# Fitting a minibinder to a Variovorax DUF3135 protein

Target, a DUF3135 domain-containing protein from Variovorax: MAQRAPLGGLKPMLDLDHPQSRHVLEAARIEDLIRKQLLAWRDDAAAEAVARAQVLQVLLPQLDALNAAHFGASKKIARTLDALRRAMQGDSADAAWRAFLVLDGPGDNFGTWGI

Starting minibinder, 64 residues: ESLFRRALPLVKKNLPELTDLEAAKIIFAVKKQYVKSYGEGFTKKQFLDRLRSVIPKVRAYLDQ

Predicted complex (target, then binder):
Amino acid sequence: MAQRAPLGGLKPMLDLDHPQSRHVLEAARIEDLIRKQLLAWRDDAAAEAVARAQVLQVLLPQLDALNAAHFGASKKIARTLDALRRAMQGDSADAAWRAFLVLDGPGDNFGTWGI
Amino acid sequence: ESLFRRALPLVKKNLPELTDLEAAKIIFAVKKQYVKSYGEGFTKKQFLDRLRSVIPKVRAYLDQ
Repeated sequence: MAQRAPLGGLKPMLDLDHPQSRHVLEAARIEDLIRKQLLAWRDDAAAEAVARAQVLQVLLPQLDALNAAHFGASKKIARTLDALRRAMQGDSADAAWRAFLVLDGPGDNFGTWGI
Repeated sequence: ESLFRRALPLVKKNLPELTDLEAAKIIFAVKKQYVKSYGEGFTKKQFLDRLRSVIPKVRAYLDQ
């Protein structure tokens, strides 16, 4: 097994001890899965039922749990997730996409924007 | 479009021995430093360019 110098030796150049990094990474991965479902729906109306089921039943609940457990149950995040949830319950892929872009945008809800 | 989809592959391409979490820690640390120095009004290109300037320093550290 090859040993590699521990990343902590990069201090003070990079402070790698932010405990939130793991949770931001997890949020980014869930957001990417939502993005893939929404692009599939936007590109093919036949994908609507699968995208709606995946986002409403699986992926948004995972973000709700992450917000509660590791983002302080942020009301800003909750409102953004609720807006996407409402859009997913409608029949417009464009509306769902626009609501997703608020989540995945400069408002930086889960800290994933810019990274 | 989220920068994370560009930043993580960029780090992993240049530092392939890192796990996804290790790469994310670097990206997050660079973001924190960038925001502290320049505020939150940066473009995706500006951030990716900063990350590209940091990666060789990490490479040099790991190669010692």

The site spans the target's Arg4 to Leu16 stretch, the helix after it, and its C-terminal tail. Binder helix 1 meets that helix and the tail, helix 2 crosses the site, and helix 3 follows the N-terminal stretch. All structures and outcomes here are predicted, not measured. Each mutant changes the binder and is compared with the parent sequence, the best design so far.

## Helix contacts across the site

Problem: Binder Arg5, in helix 1, pairs with target Asp32 but lies near the positive Arg35. What does p.Arg5Lys do?

Solution: The modelled interaction holds steady, and the parent sequence stays. Lys5 touches target Ala28 and pairs with Glu31 and Asp104, gains perhaps offset by hydrogen bonds lost elsewhere.

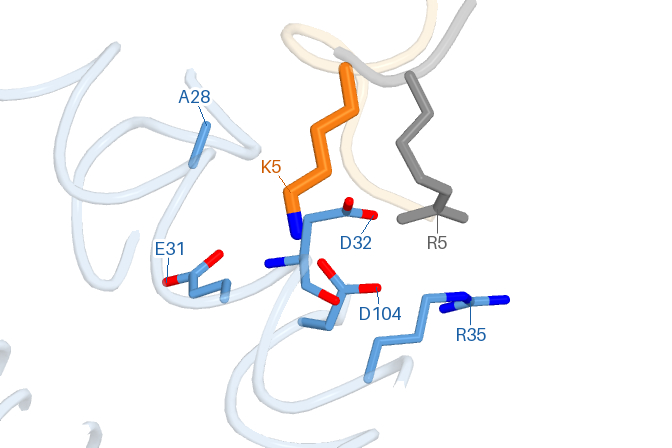
The p.Arg5Lys change, old side chain gray and new orange, with target Glu31, Asp32 and Asp104 in blue. Each close-up shows one of several predicted models, with close polar atoms joined by dashes; the discussion ignores those that don't recur across predictions.

Problem: In helix 3, Tyr61 covers target Ala5, Pro6, Gly9 and Leu10 and hydrogen-bonds to Pro6's backbone. How does p.Tyr61Phe fare?

Solution: It underperforms badly in silico. No reliable pose emerges, suggesting that the missing hydroxyl anchors the ring.

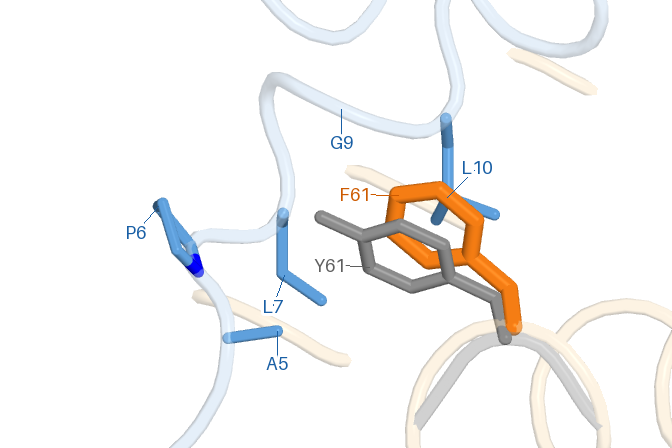
The p.Tyr61Phe mutant overlaid on the parent pose, beside target Pro6 and Leu10.

Problem: Lys31, in helix 2, pairs with target Asp108, bonds to the Gly111 and Trp113 backbones, and touches Gly114 and Ile115. What about p.Lys31Ile?

Solution: Binding is far less likely by the model, which cannot place the binder convincingly. Isoleucine's inability to make those polar contacts is a plausible cause.

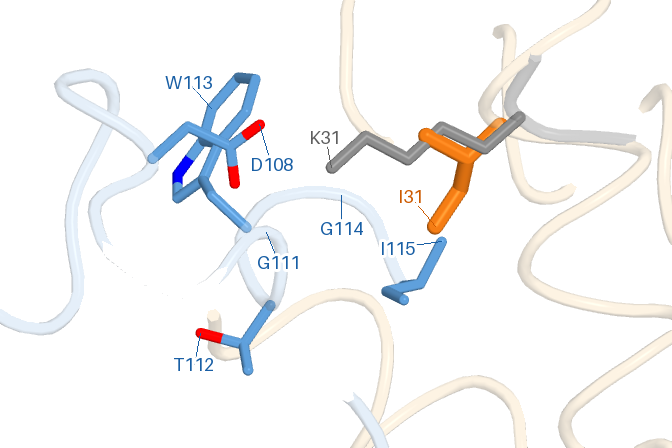
The p.Lys31Ile mutant on the parent pose, near target Asp108 and Trp113.

Problem: Binder Lys25 rests on target Leu16, and binder Phe28 on target His18 and Val24. What follows p.Lys25Leu with p.Phe28Leu?

Solution: The modelled interaction gets much weaker, with no dependable pose. Losing the ring may leave a gap, but either change could be responsible.

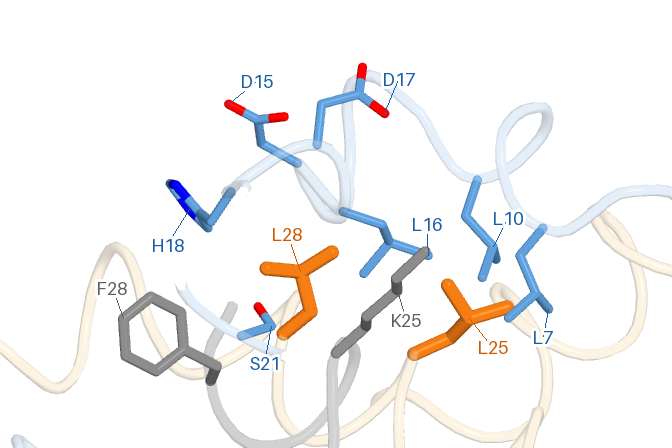
Both p.Lys25Leu and p.Phe28Leu on the parent pose, with target Leu16 and His18.

Problem: Lys57, in helix 3, lies against target Met13, while binder Arg5 pairs with target Asp32. What if p.Lys57Met accompanies p.Arg5Lys?

Solution: This mutant outperforms in silico and becomes the parent sequence. The pose shifts, Lys5 pairs with target Glu31 and Asp104, and Met57 keeps the Met13 contact. Since p.Arg5Lys alone is neutral, giving Met13 a nonpolar partner probably helps, perhaps in concert with Lys5.

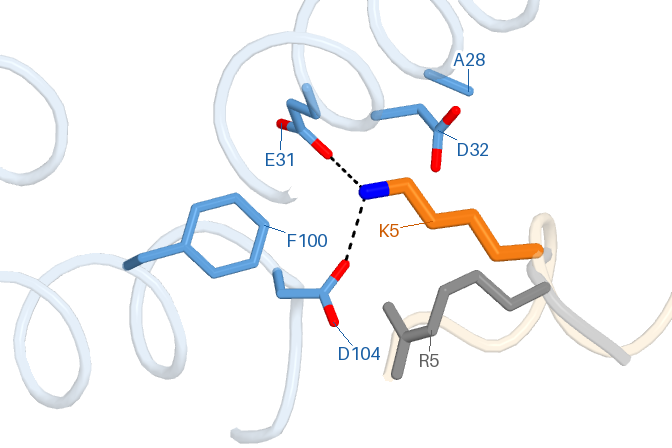
The p.Arg5Lys change near target Glu31 and Asp104, with the old binder laid onto the mutant's pose.

## The Arg4 patch and the periphery

Problem: Binder loop residue Leu18 grazes target Arg4 and Leu7, while helix 2's Glu22 pairs with the first and touches the second. How do p.Leu18Asp and p.Glu22Phe fare together?

Solution: They underperform severely in silico, leaving the placement uncertain. The lost salt bridge is a suspect, though neither change is isolated.

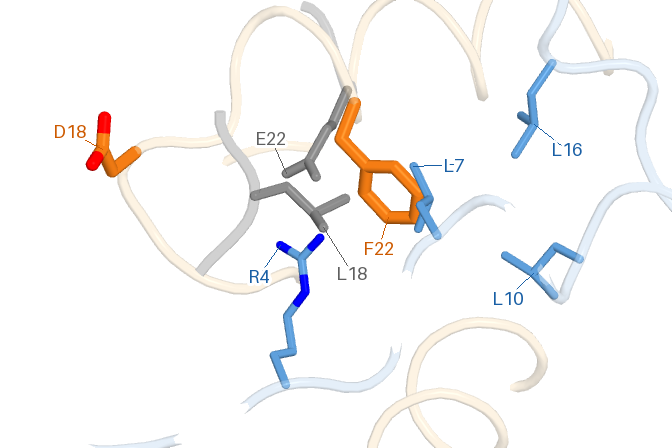
Both p.Leu18Asp and p.Glu22Phe on the parent pose, beside target Arg4 and Leu7.

Problem: Leu62, in helix 3, leans on target Arg4. What comes of p.Leu62Lys?

Solution: By the model, this mutant is much less likely to bind. It docks unreliably, possibly because lysine repels the arginine.

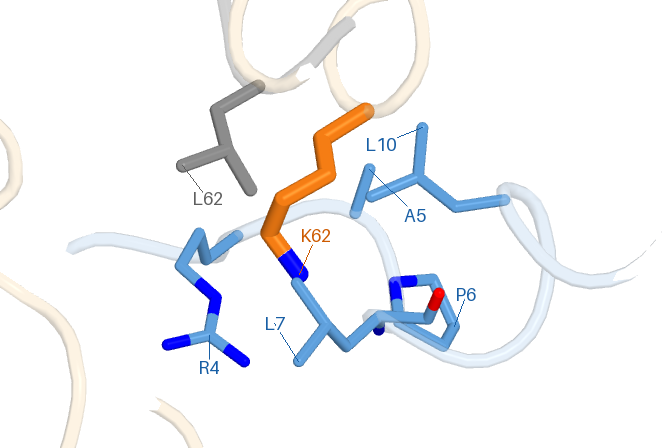
The p.Leu62Lys mutant on the parent pose, near target Arg4.

Problem: Tyr34, in helix 2, has no consistent target contact. What does p.Tyr34Val do?

Solution: The modelled interaction gets stronger, and the change is kept. Val34 also lacks a steady partner. Binder Lys32 gains contact with target Asp15 and binder Val35 loses target Phe110, which does not clearly explain the improvement.

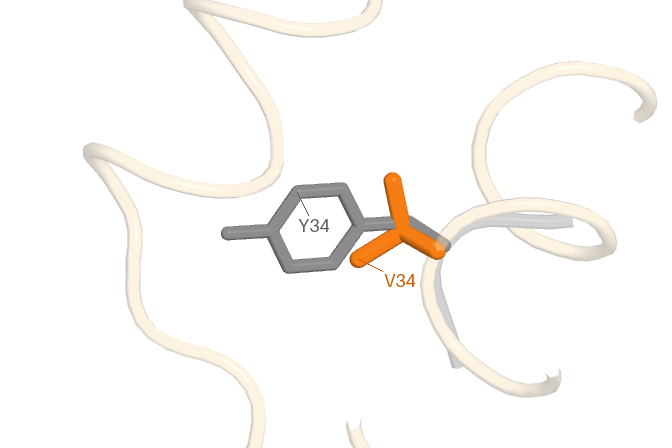
The p.Tyr34Val change, with no target residue close enough to draw.

## Helix 1 and the following loop

Problem: Binder Phe4 nestles among target Val24, Leu25, Ala28 and Ile115, and binder Glu17 touches target Arg4 with a backbone hydrogen bond. What about p.Phe4Ile with p.Glu17Tyr?

Solution: The pair falls far behind in silico. In a shifted pose, Ile4 meets target Thr112 instead, while Tyr17 keeps the backbone bond. Leaving the hydrophobic patch may be costly, but the effects cannot be separated.

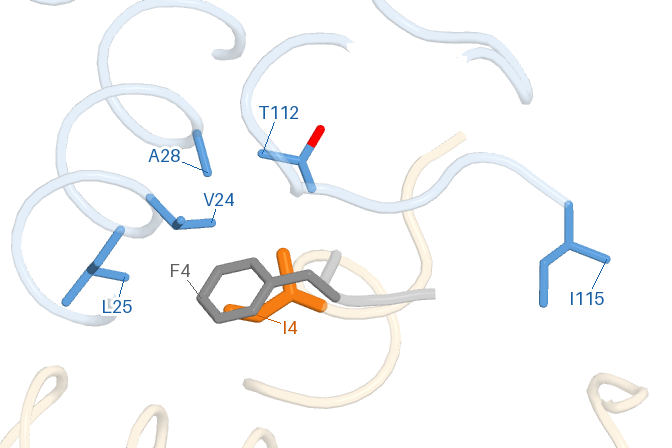
The p.Phe4Ile change with target Val24, Leu25, Ala28 and Thr112.

Problem: Binder Arg6 makes no lasting target contact. How does p.Arg6Gln fare?

Solution: Binding becomes more likely by the model, so the change carries forward. Gln6 hydrogen-bonds to the backbone of target Gly107, probably helping to secure that loop.

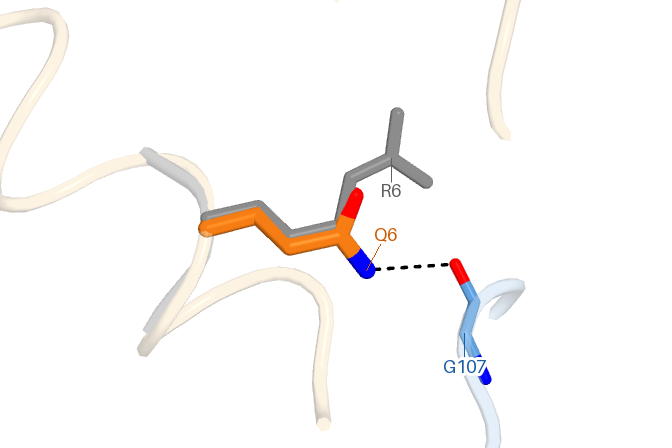
The p.Arg6Gln change beside target Gly107.

Problem: Binder Lys5 touches target Ala28 and pairs with Glu31 and Asp104. What happens on reverting it with p.Lys5Arg?

Solution: The modelled interaction gets far weaker. Arg5 pairs with target Asp32 and Asp104, abandoning Glu31. The two residues tie in the starting design, so lysine's advantage apparently depends on the accompanying changes or shifted pose.

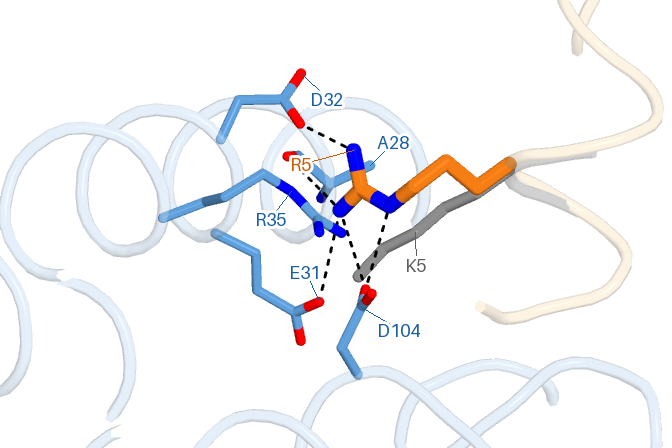
The p.Lys5Arg change among target Glu31, Asp32 and Asp104.

## Helix 2 and the binder's N terminus

Problem: Binder Phe28 now contacts target His18, Ser21, Val24 and Phe110, and binder Ala29 meets target Leu14. What do p.Phe28Tyr and p.Ala29Lys do together?

Solution: They underperform heavily in silico. The binder docks differently, with Tyr28 disengaged and Lys29 against target Leu10, Trp113 and Gly114. Added bulk and polarity at either position may spoil a snug fit.

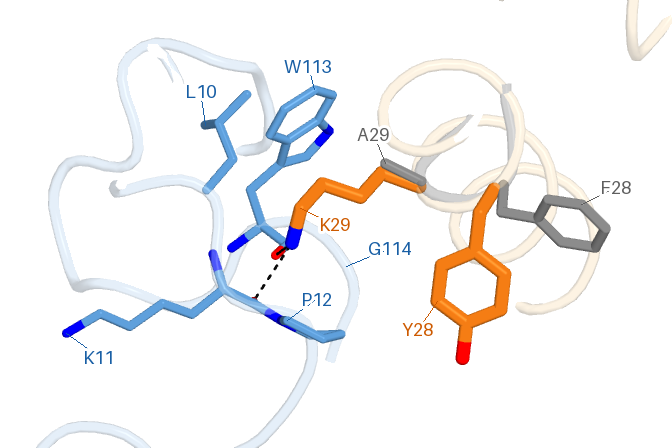
Both p.Phe28Tyr and p.Ala29Lys with target Leu10 and Trp113, the old binder laid onto the mutant's pose.

Problem: Binder Glu22 pairs with target Arg4 and touches Leu7. What is the effect of p.Glu22Met?

Solution: Predicted binding gets much weaker, and no trustworthy pose remains. Methionine offers packing but no charge, which points to the salt bridge.

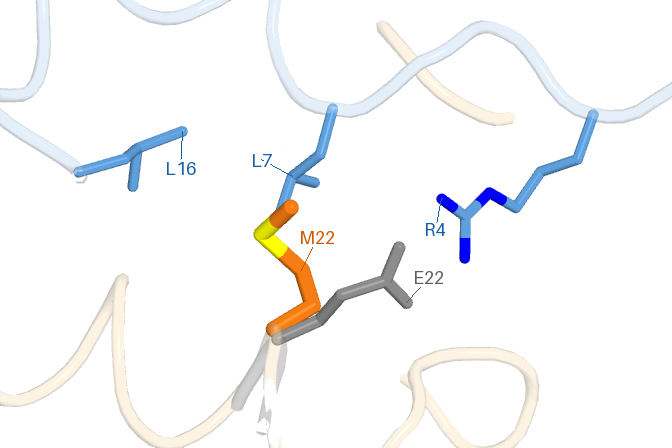
The p.Glu22Met mutant on the parent pose, near target Arg4 and Leu7.

Problem: Binder Glu1 bonds backbone to backbone with target Gly105, and binder Leu21 lies on target Arg22 and Leu25. What about p.Glu1Met with p.Leu21Glu?

Solution: The mutant roughly ties in silico and is not kept. Met1 retains the bond, which needs no particular side chain. Glu21 keeps only target Arg22, whose opposite charge may compensate for lost packing.

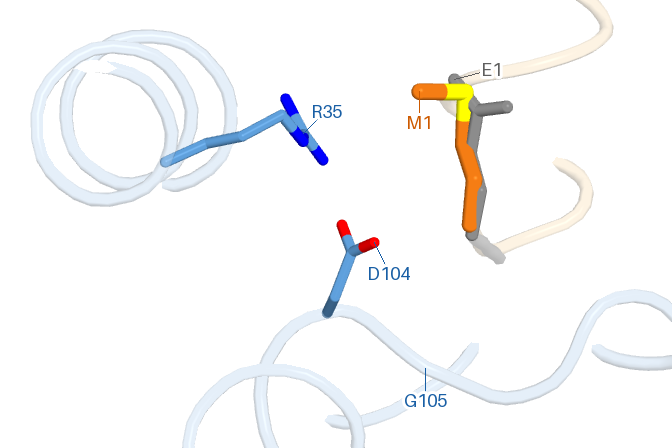
The p.Glu1Met change beside target Asp104 and Gly105.

## The target's N-terminal stretch and Gly105 loop

Problem: Val58, in helix 3, sits against target Leu10. How does p.Val58Ile fare?

Solution: The modelled interaction gets weaker. Ile58 reaches target Leu14 as well, but its extra carbon may crowd the site.

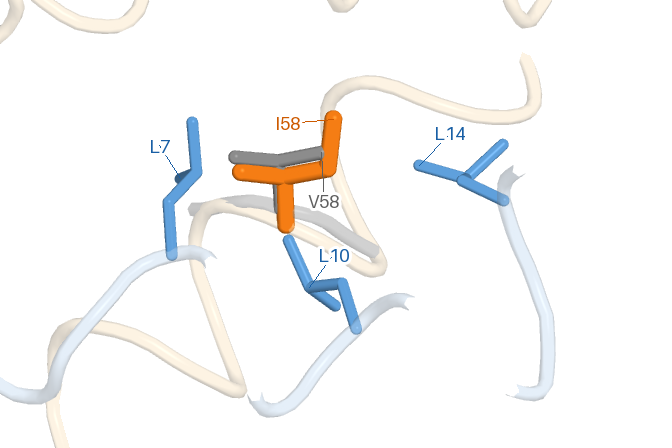
The p.Val58Ile change with target Leu10 and Leu14.

Problem: Binder Glu1 holds target Gly105 through its backbone. What follows p.Glu1Gln?

Solution: By the model, binding is about as likely, and the parent sequence stays. Gln1 only brushes target Asp104 and Gly105, so the bond seems dispensable.

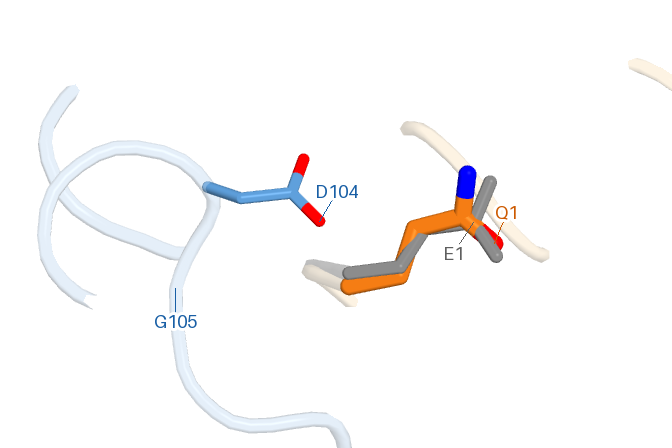
The p.Glu1Gln change near target Asp104 and Gly105.

Problem: Binder Val58 and Tyr61 share target Leu10, and the tyrosine also covers Ala5 and bonds to the Pro6 and Gly9 backbones. What do p.Val58Leu and p.Tyr61Gln do?

Solution: Together they underperform in silico. Leu58 adds target Leu14, while Gln61 keeps the Pro6 bond but loses the Gly9 bond and some packing. Crowding, the missing ring or both could account for it.

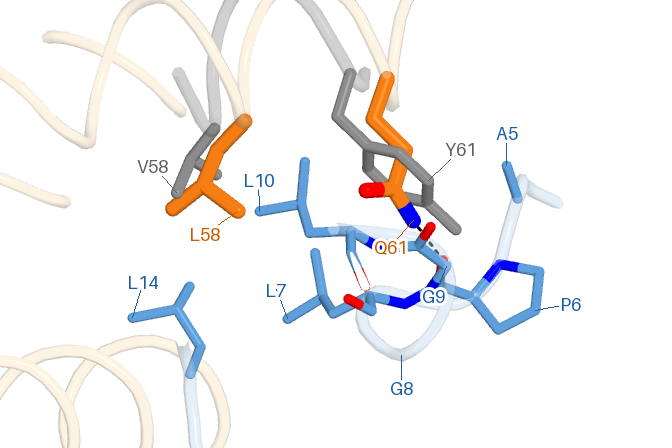
Both p.Val58Leu and p.Tyr61Gln, with target Pro6, Gly9, Leu10 and Leu14.

Problem: What if p.Glu22Tyr replaces the binder glutamate that engages target Arg4 and Leu7?

Solution: The modelled interaction weakens sharply, with no settled pose. Like methionine and phenylalanine, tyrosine cannot form the salt bridge, the likely shared cause.

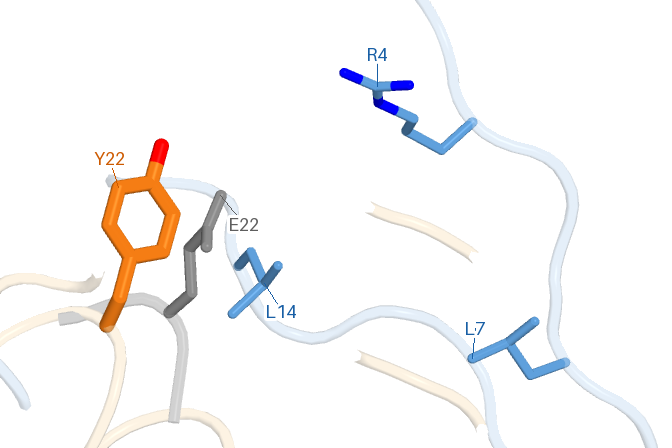
The p.Glu22Tyr mutant on the parent pose, beside target Arg4 and Leu7.

## The whole interface

The best design carries p.Arg5Lys, p.Arg6Gln, p.Tyr34Val and p.Lys57Met. It far outperforms the start in silico, with a confidently predicted interface.

Its sequence: ESLFKQALPLVKKNLPELTDLEAAKIIFAVKKQVVKSYGEGFTKKQFLDRLRSVIPMVRAYLDQ

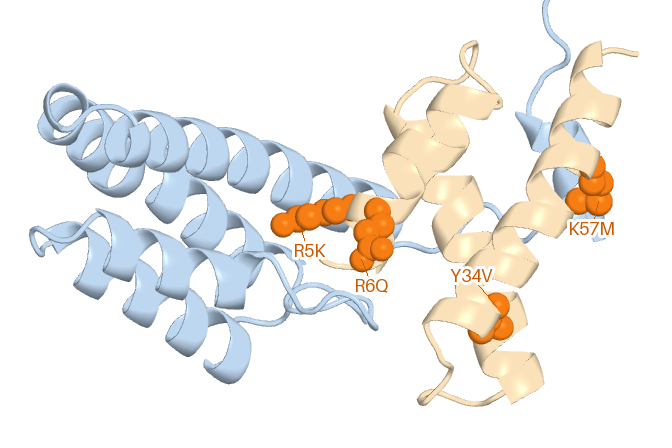
The final complex, target pale blue and binder pale orange, with side chains that differ from the start as orange spheres.

The predictions favor a nonpolar core, with binder Phe4 and Phe28 against target Val24 and Phe110, and binder Met57 and the compact Ala29 and Val58 along target Leu10, Met13 and Leu14. Around it they favor polar anchors: Glu22 for target Arg4, Lys5 for target Glu31 and Asp104, and Gln6, Lys31 and Tyr61 for the target's backbone. Valine is preferred to tyrosine at binder position 34 for unclear reasons, while position 1 is tolerant.

By the model, a binder should avoid losing the charge at 22 or the hydrogen bonding at 31 and 61, enlarging 58, or placing lysine at 62. The case for keeping Phe4, Phe28 and Ala29 is less certain, since they change only in pairs with other changes.